Mutating a nanobody against a Mycobacterium kansasii NAD-dependent epimerase/dehydratase domain-containing protein

Target sequence: MNRRAVVTGGAGFLGSHLVDALVLDSWQVVVVDDLSTGSPLNLTKHLGQTYFEMMVTNVCSDWTVAGPVDLILNFACAASPRST

Starting nanobody: QVQLVESGGGVVQTGDSLMLSCTVSGHTSSILLMGWFRQTPRKQREFVAAIFRSSGRTIYGNSVKGRFTVSRDNAKNMVYLRMNSLKPEDTAVYFCAVIVVEGRSRGVLEGEPYWGQGTQVTVSS

Predicted structure:
């Protein structure tokens, strides 16, 4: 069974290591990142693979991921920058 | 609700070994991943190692691969870092971290990171 995780902030330094760990533990991974502090270069080895998706969007607003999700890891919004 | 306490830091010589321990108190069955980060004197945070609580799968940072070993004791909610062949470049404050998951509706888990206060490791040349 392929468990599916969403990692917000997964293109950041800490988040990308978590993505690597989840992939090694046989998770499907969706990264949600606005790339304001993250870089797709941290995820280069995963790009284009069937187990991996990246959504470039505002991580601190309403985002949605189509399909089943088993785990959500929120590494992006430690300080809520989307206040009024 | 979750507390992490590191121990085992200290001053050692180049080539020495050292073992760090981290005790996690709180939800014993809700830990997904346990690991170690370090902050160097230049304040750069670096990933060191992690271990999945259930599968025991391990991941290492490139600078420590082959020298450091992460392990855990699930019964005691402890994670360990065995550091061999220490170098001056390993000098840092070492932080224990865990990802704790909680159930949400429809069987979805939500994870949150927790950090310890850190323990100093100093490697003299």
């Amino acid at each position: 069974m392929n468990r599916r995780a969403v990692v917000t902030g997964g293109a950041g330094f800490l988040g990308s290591h978590l993505v690597d760990a989840l992939v090694l533990d046989s998770w499907q991974v969706v990264v949600v990142d606005d790339l304001s502090t993250g870089s797709p270069l941290n995820l280069t080895k995963h790009l284009g693979q069937t187990y991996f998706e990246m959504m470039v969007t505002n991580v601190c607003s309403d985002w949605t991921v189509a399909g089943p999700v088993d785990l959500i890891l929120n590494f992006a919004c430690a300080a809520s920058p989307r206040s009024t | 609700q979750v507390q992490l306490v590191e121990s085992g830091g200290g001053v050692v010589q180049t080539g020495d070994s050292l073992m760090l321990s981290c005790t996690v108190s709180g939800h014993t069955s809700s830990i997904l991943l346990m690991g170690w980060f370090r902050q160097t004197p230049r304040k750069q945070r670096e990933f060191v190692a992690a271990i999945f609580r259930s599968s025991g799968r391990t991941i290492y940072g490139n600078s420590v691969k082959g020298r450091f070993t992460v392990s855990r004791d699930n019964a005691k909610n402890m994670v360990y870092l065995r550091m061999n062949s220490l170098k001056p470049e390993d000098t840092a404050v070492y932080f224990c971290a865990v990802i704790v998951v909680e159930g949400r509706s429809r069987g979805v888990l939500e994870g949150e990171p927790y950090w310890g206060q850190g323990t100093q490791v100093t490697v003299s040349s």

The target site combines a helical stretch from Phe13 to Asp25, a strand from Leu71 to Leu73, and nearby loop residues. The nanobody's CDR2 loop meets the helix, its CDR3 loop runs along the strand, and its framework touches target Leu14 and His17. Numbering is sequential along each chain and follows no antibody scheme.

All structures and binding outcomes here are computational estimates, and none has been measured. Each design mutates the baseline, meaning the best nanobody so far.

Can I59G be regarded as beneficial for engaging the target?

Result: No, it is predicted to be highly detrimental. Ile59 in CDR2 rests against target Ala21, and with glycine no reliable binding arrangement emerges. Lost hydrophobic contact and a looser backbone may both contribute. The starting nanobody remains the baseline.

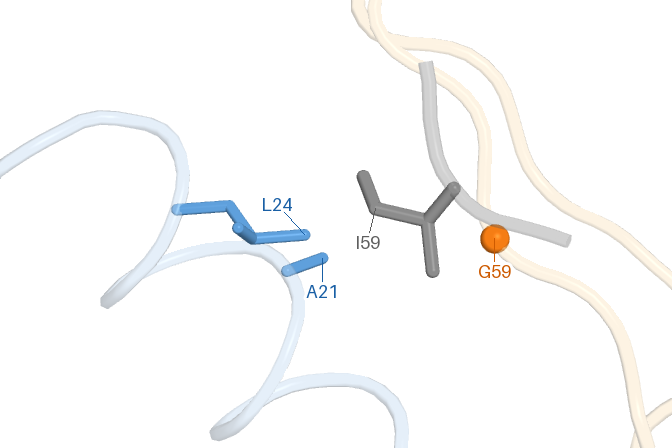
I59G beside target Ala21 and Leu24, with the old side chain gray, the new residue orange and target residues blue. The close-ups each come from a single predicted structure, whose polar contacts are dashed; the discussion ignores those that don't recur across predictions.

Suppose L32F is introduced. What happens to binding?

Result: It is predicted to improve, and this design becomes the baseline. Leu32 in CDR1 only grazes target Leu71, whereas phenylalanine nestles against target Leu22, Trp27 and Leu71, probably filling this hydrophobic patch better. Binder Gly111 also gains a backbone hydrogen bond with target Asn74.

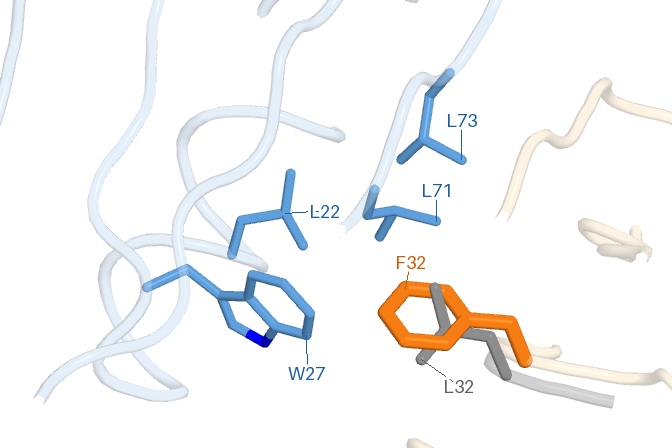
L32F with target Leu22, Trp27, Leu71 and Leu73.

A quick check on T58A+V108G: gain, loss or wash?

Result: A predicted wash, so neither mutation is kept. CDR2 position 58 makes no steady contact as either residue. In CDR3, Val108 leans on target Ile72, while glycine merely brushes target Asp70, suggesting that the valine contact matters little.

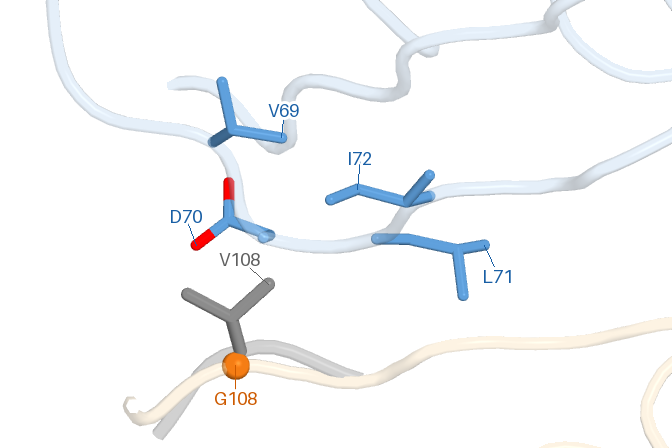
V108G with target Val69, Asp70, Leu71 and Ile72.

Does F32W weaken or strengthen the binder's grip?

Result: It greatly weakens the predicted grip, and Phe32 stays. Phenylalanine fits against target Leu22, Trp27 and Leu71, but the tryptophan design cannot be placed with confidence. The patch seems to suit a particular size, with leucine too small and tryptophan too bulky.

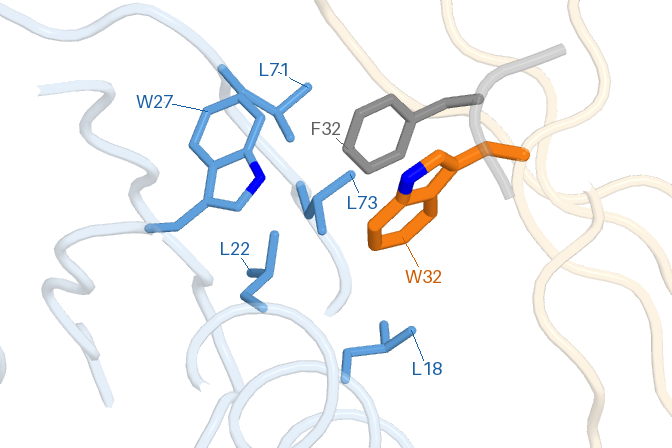
F32W with target Leu18, Leu22, Trp27, Leu71 and Leu73.

Can I99M be considered beneficial?

Result: No, predicted binding is far worse, so Ile99 stays. This CDR3 side chain trades target Leu18 for Leu73 while keeping Phe75, and binder Pro113 loses its own contact with that phenylalanine. Compact, branched isoleucine may support the local packing better than flexible methionine.

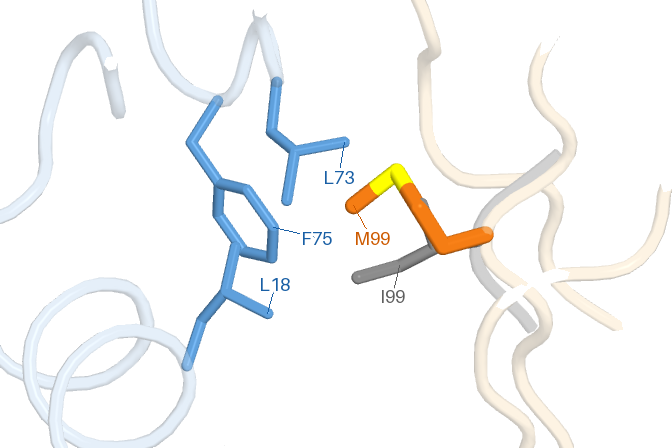
I99M with target Leu18, Leu73 and Phe75.

Suppose the binder receives R57T+P113L. How does binding respond?

Result: It is expected to improve, and both mutations enter the baseline. In CDR2, Thr57 still lies against target Leu24 and Asp25, replacing arginine's salt bridge to Asp25 with a hydrogen bond. In CDR3, Leu113 contacts target Phe75, as proline does. Binder Leu109 gains contact with target Leu71, while binder Ile99 loses target Phe75 and binder Gly111 loses its bond to target Asn74. This design alone cannot divide the credit.

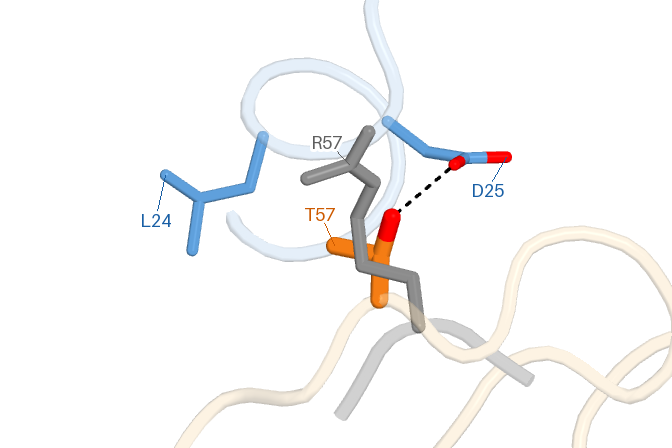
R57T with target Leu24 and Asp25.

Is T57R a gain, a loss or a wash?

Result: A predicted loss, so Thr57 stays. Arginine restores the salt bridge to target Asp25 and still touches target Leu24. This reversal isolates position 57, where a short hydrogen-bonding side chain may outdo a long charged one that is costly to immobilize and strip of water.

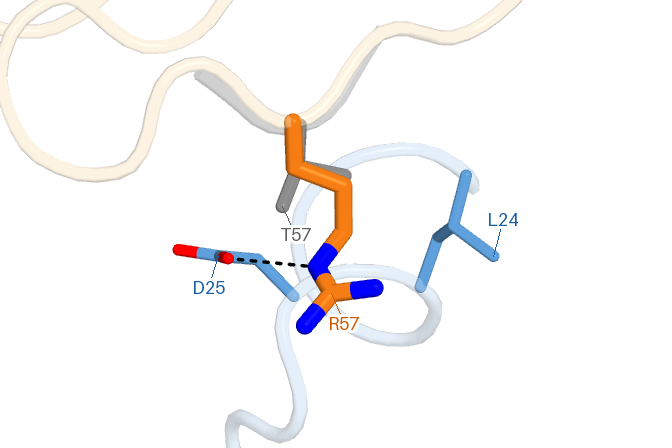
T57R with target Leu24 and Asp25.

Does I59M+I99Y loosen or tighten the hold on the target?

Result: It sharply loosens the modelled hold, and neither mutation is kept. Binder Met59 adds target His17 to isoleucine's contacts with Asp20, Ala21 and Leu24. Binder Tyr99 reaches target Leu73 and Phe75 as well as Leu18. Binder Val101 gains target Leu71, but framework Trp115 loses target Leu14. The longer side chains may shift how the nanobody sits, though neither can be blamed alone.

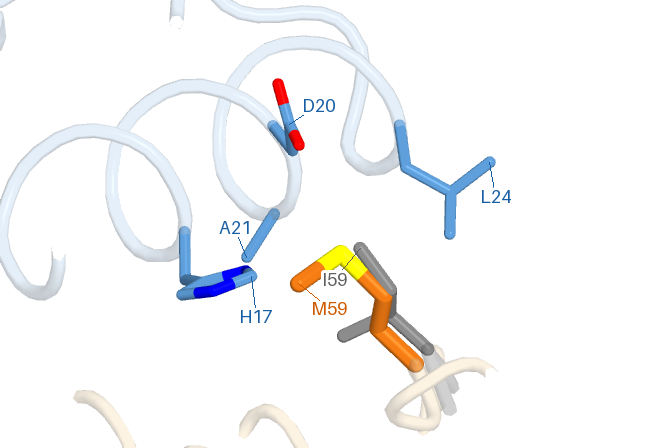
I59M with target His17, Asp20, Ala21 and Leu24.

Is S55M+L113Y beneficial for engaging the target?

Result: No, it is computed to be strongly detrimental, and the baseline stands. Ser55 in CDR2 hydrogen-bonds to target Asp25, which methionine hardly touches. Binder position 113 contacts target Phe75 as either residue. The missing bond is a plausible cause, but tyrosine's bulk could also matter.

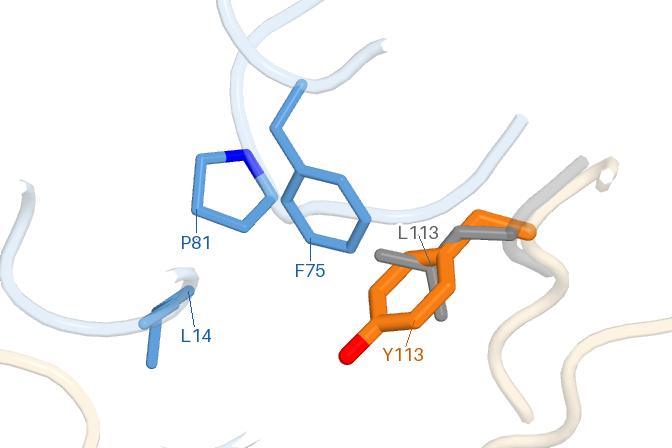
L113Y with target Leu14, Phe75 and Pro81.

If T57K is introduced, what happens to binding?

Result: It is predicted to weaken, so Thr57 remains. Lysine replaces the hydrogen bond to target Asp25 with a salt bridge and bonds to the backbone of target Leu24. However, binder positions 57 and 59 both stop packing against that leucine. As with arginine, opposite charge seems not to make up for threonine's compact fit.

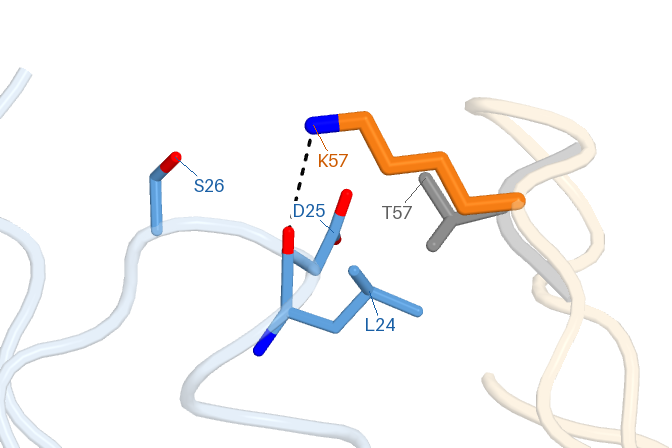
T57K with target Leu24, Asp25 and Ser26.

A quick check on S55Q: gain, loss or wash?

Result: A predicted loss, and Ser55 stays. Serine's hydrogen bond to target Asp25 gives way to glancing contact with target Arg3 and Asp25. Glutamine can donate hydrogen bonds, but is probably too long to align one here.

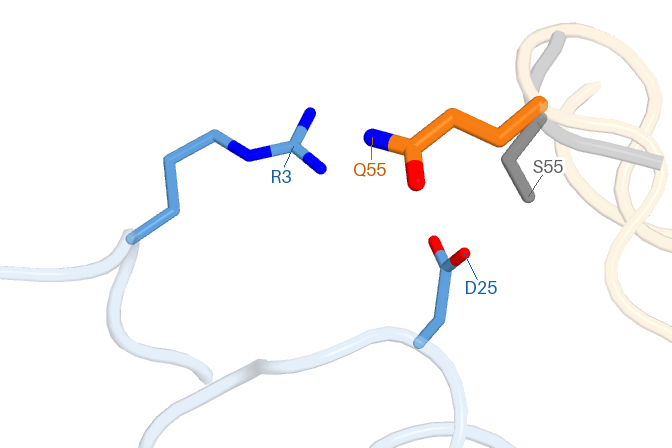
S55Q with target Arg3 and Asp25.

Does F32L+S55N weaken or strengthen the grip?

Result: It weakens the predicted grip severely, and neither mutation is kept. Binder Leu32 gives up target Leu22 and Trp27 and only skims Leu71. Binder Asn55 preserves the hydrogen bond to target Asp25, but neighboring Thr57 loses both its bond and its packing there. The earlier comparison at position 32 implicates leucine, and asparagine may add to the cost.

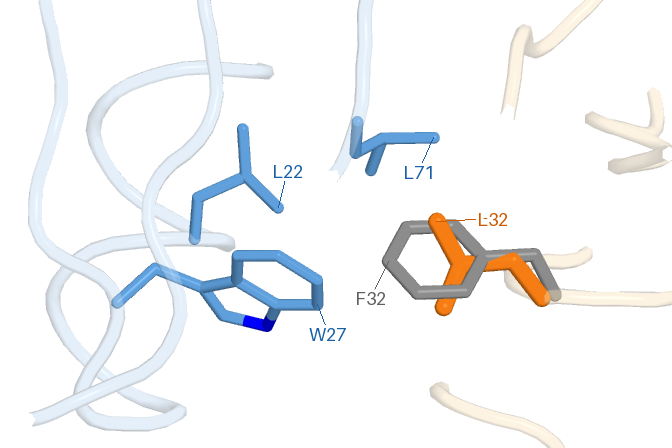
F32L with target Leu22, Trp27 and Leu71.

Can G111R be regarded as beneficial?

Result: No, predicted binding is far worse, so Gly111 stays. This CDR3 glycine pairs backbone to backbone with target Ile72. Arginine instead lies against target Leu73, Asn74 and Phe75 and bonds to the Asn74 backbone. Binder Leu109 loses its backbone bonds to target Asp70 and Ile72, and binder Leu113 loses target Phe75. The added side chain appears to pry the loop off the strand.

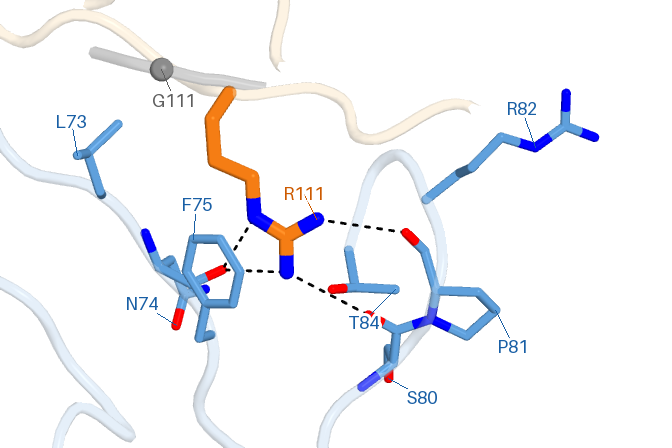
G111R with target Leu73, Asn74, Phe75, Ser80, Pro81, Arg82 and Thr84.

Suppose F52Y+G111A is introduced. What becomes of binding?

Result: It is expected to weaken greatly, leaving the baseline unchanged. In the baseline, CDR2 Phe52 covers target Ala21, Leu22 and Asp25, and binder Gly111 bonds to target Ile72. The new design has no dependable placement, so contacts cannot show whether the added hydroxyl, the added methyl or both are responsible.

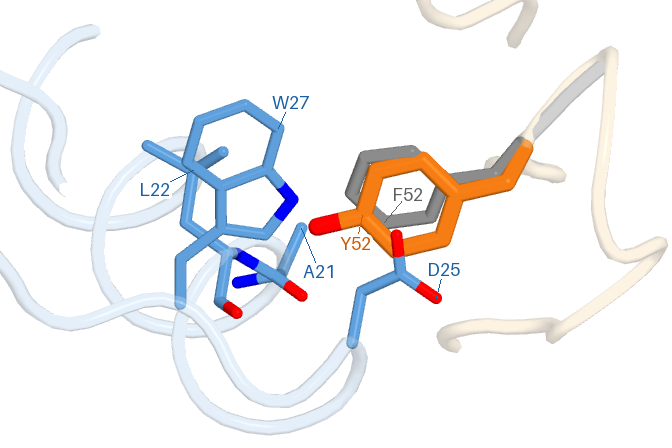
F52Y laid onto the baseline's pose, with target Ala21, Leu22, Asp25 and Trp27.

Is I59F+G111Y a gain, a loss or a wash?

Result: A large predicted loss, and the baseline holds. Binder Ile59 sits against target Asp20, Ala21 and Leu24, and binder Gly111 pairs with target Ile72. With both replaced, no convincing complex is predicted. Either aromatic ring could crowd the interface.

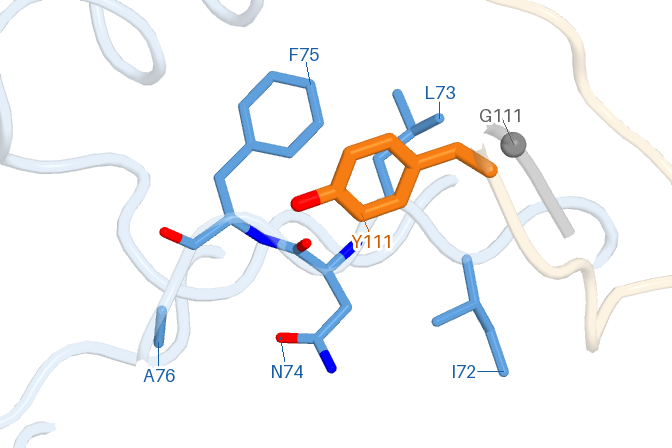
G111Y laid onto the baseline's pose, with target Ile72, Leu73, Asn74, Phe75 and Ala76.

Does L33K+L109F loosen or tighten the binder's hold?

Result: It loosens the predicted hold, and neither mutation is kept. Leu33 in CDR1 scarcely reaches target Leu18, while lysine presses against target Leu18 and Ala21. In CDR3, Phe109 retains the backbone bonds to target Asp70 and Ile72 but loses leucine's contact with target Leu71. A charge beside nonpolar residues, the lost packing or both may explain the decline.

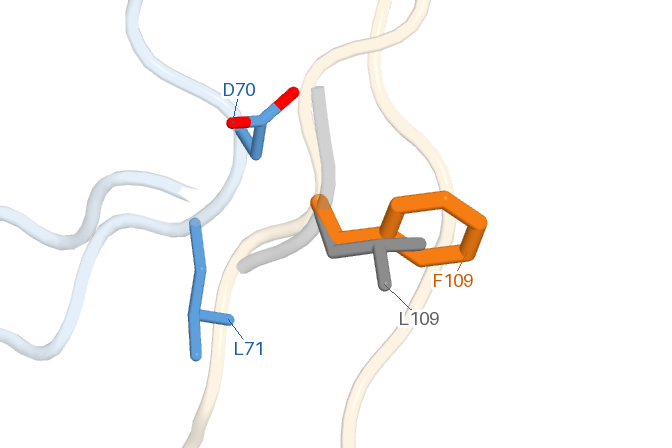
L109F with target Asp70 and Leu71.

The best design overall is L32F+R57T+P113L. It is predicted to bind far better than the starting nanobody, with moderate confidence in its modelled interface.

Final sequence: QVQLVESGGGVVQTGDSLMLSCTVSGHTSSIFLMGWFRQTPRKQREFVAAIFRSSGTTIYGNSVKGRFTVSRDNAKNMVYLRMNSLKPEDTAVYFCAVIVVEGRSRGVLEGELYWGQGTQVTVSS

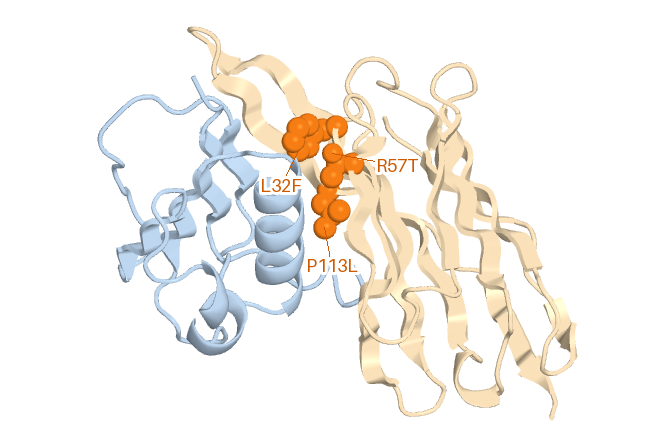
The final complex, with the target pale blue, the binder pale orange and the side chains of L32F+R57T+P113L as orange spheres.

The predictions favor hydrophobic side chains of closely matched size. Binder Phe32 suits the patch formed by target Leu22, Trp27 and Leu71. Binder Phe52, Ile59 and Ile99 cover the helix, with framework Phe37, Phe47 and Trp115 around target Phe13, Leu14 and His17. Binder Leu113 meets target Phe75, although its own benefit is not isolated.

At target Asp25, they favor short, neutral hydrogen-bond donors, namely binder Ser55 and Thr57. Along the target strand, they favor backbone pairing through binder Leu109 and Gly111, and every design that replaces this glycine fares far worse.

In the binder, they disfavor leucine or tryptophan at 32, glutamine at 55, long positive side chains at 57, glycine at 59 and methionine at 99, along with added bulk that gains contacts at the expense of strand pairing or framework packing.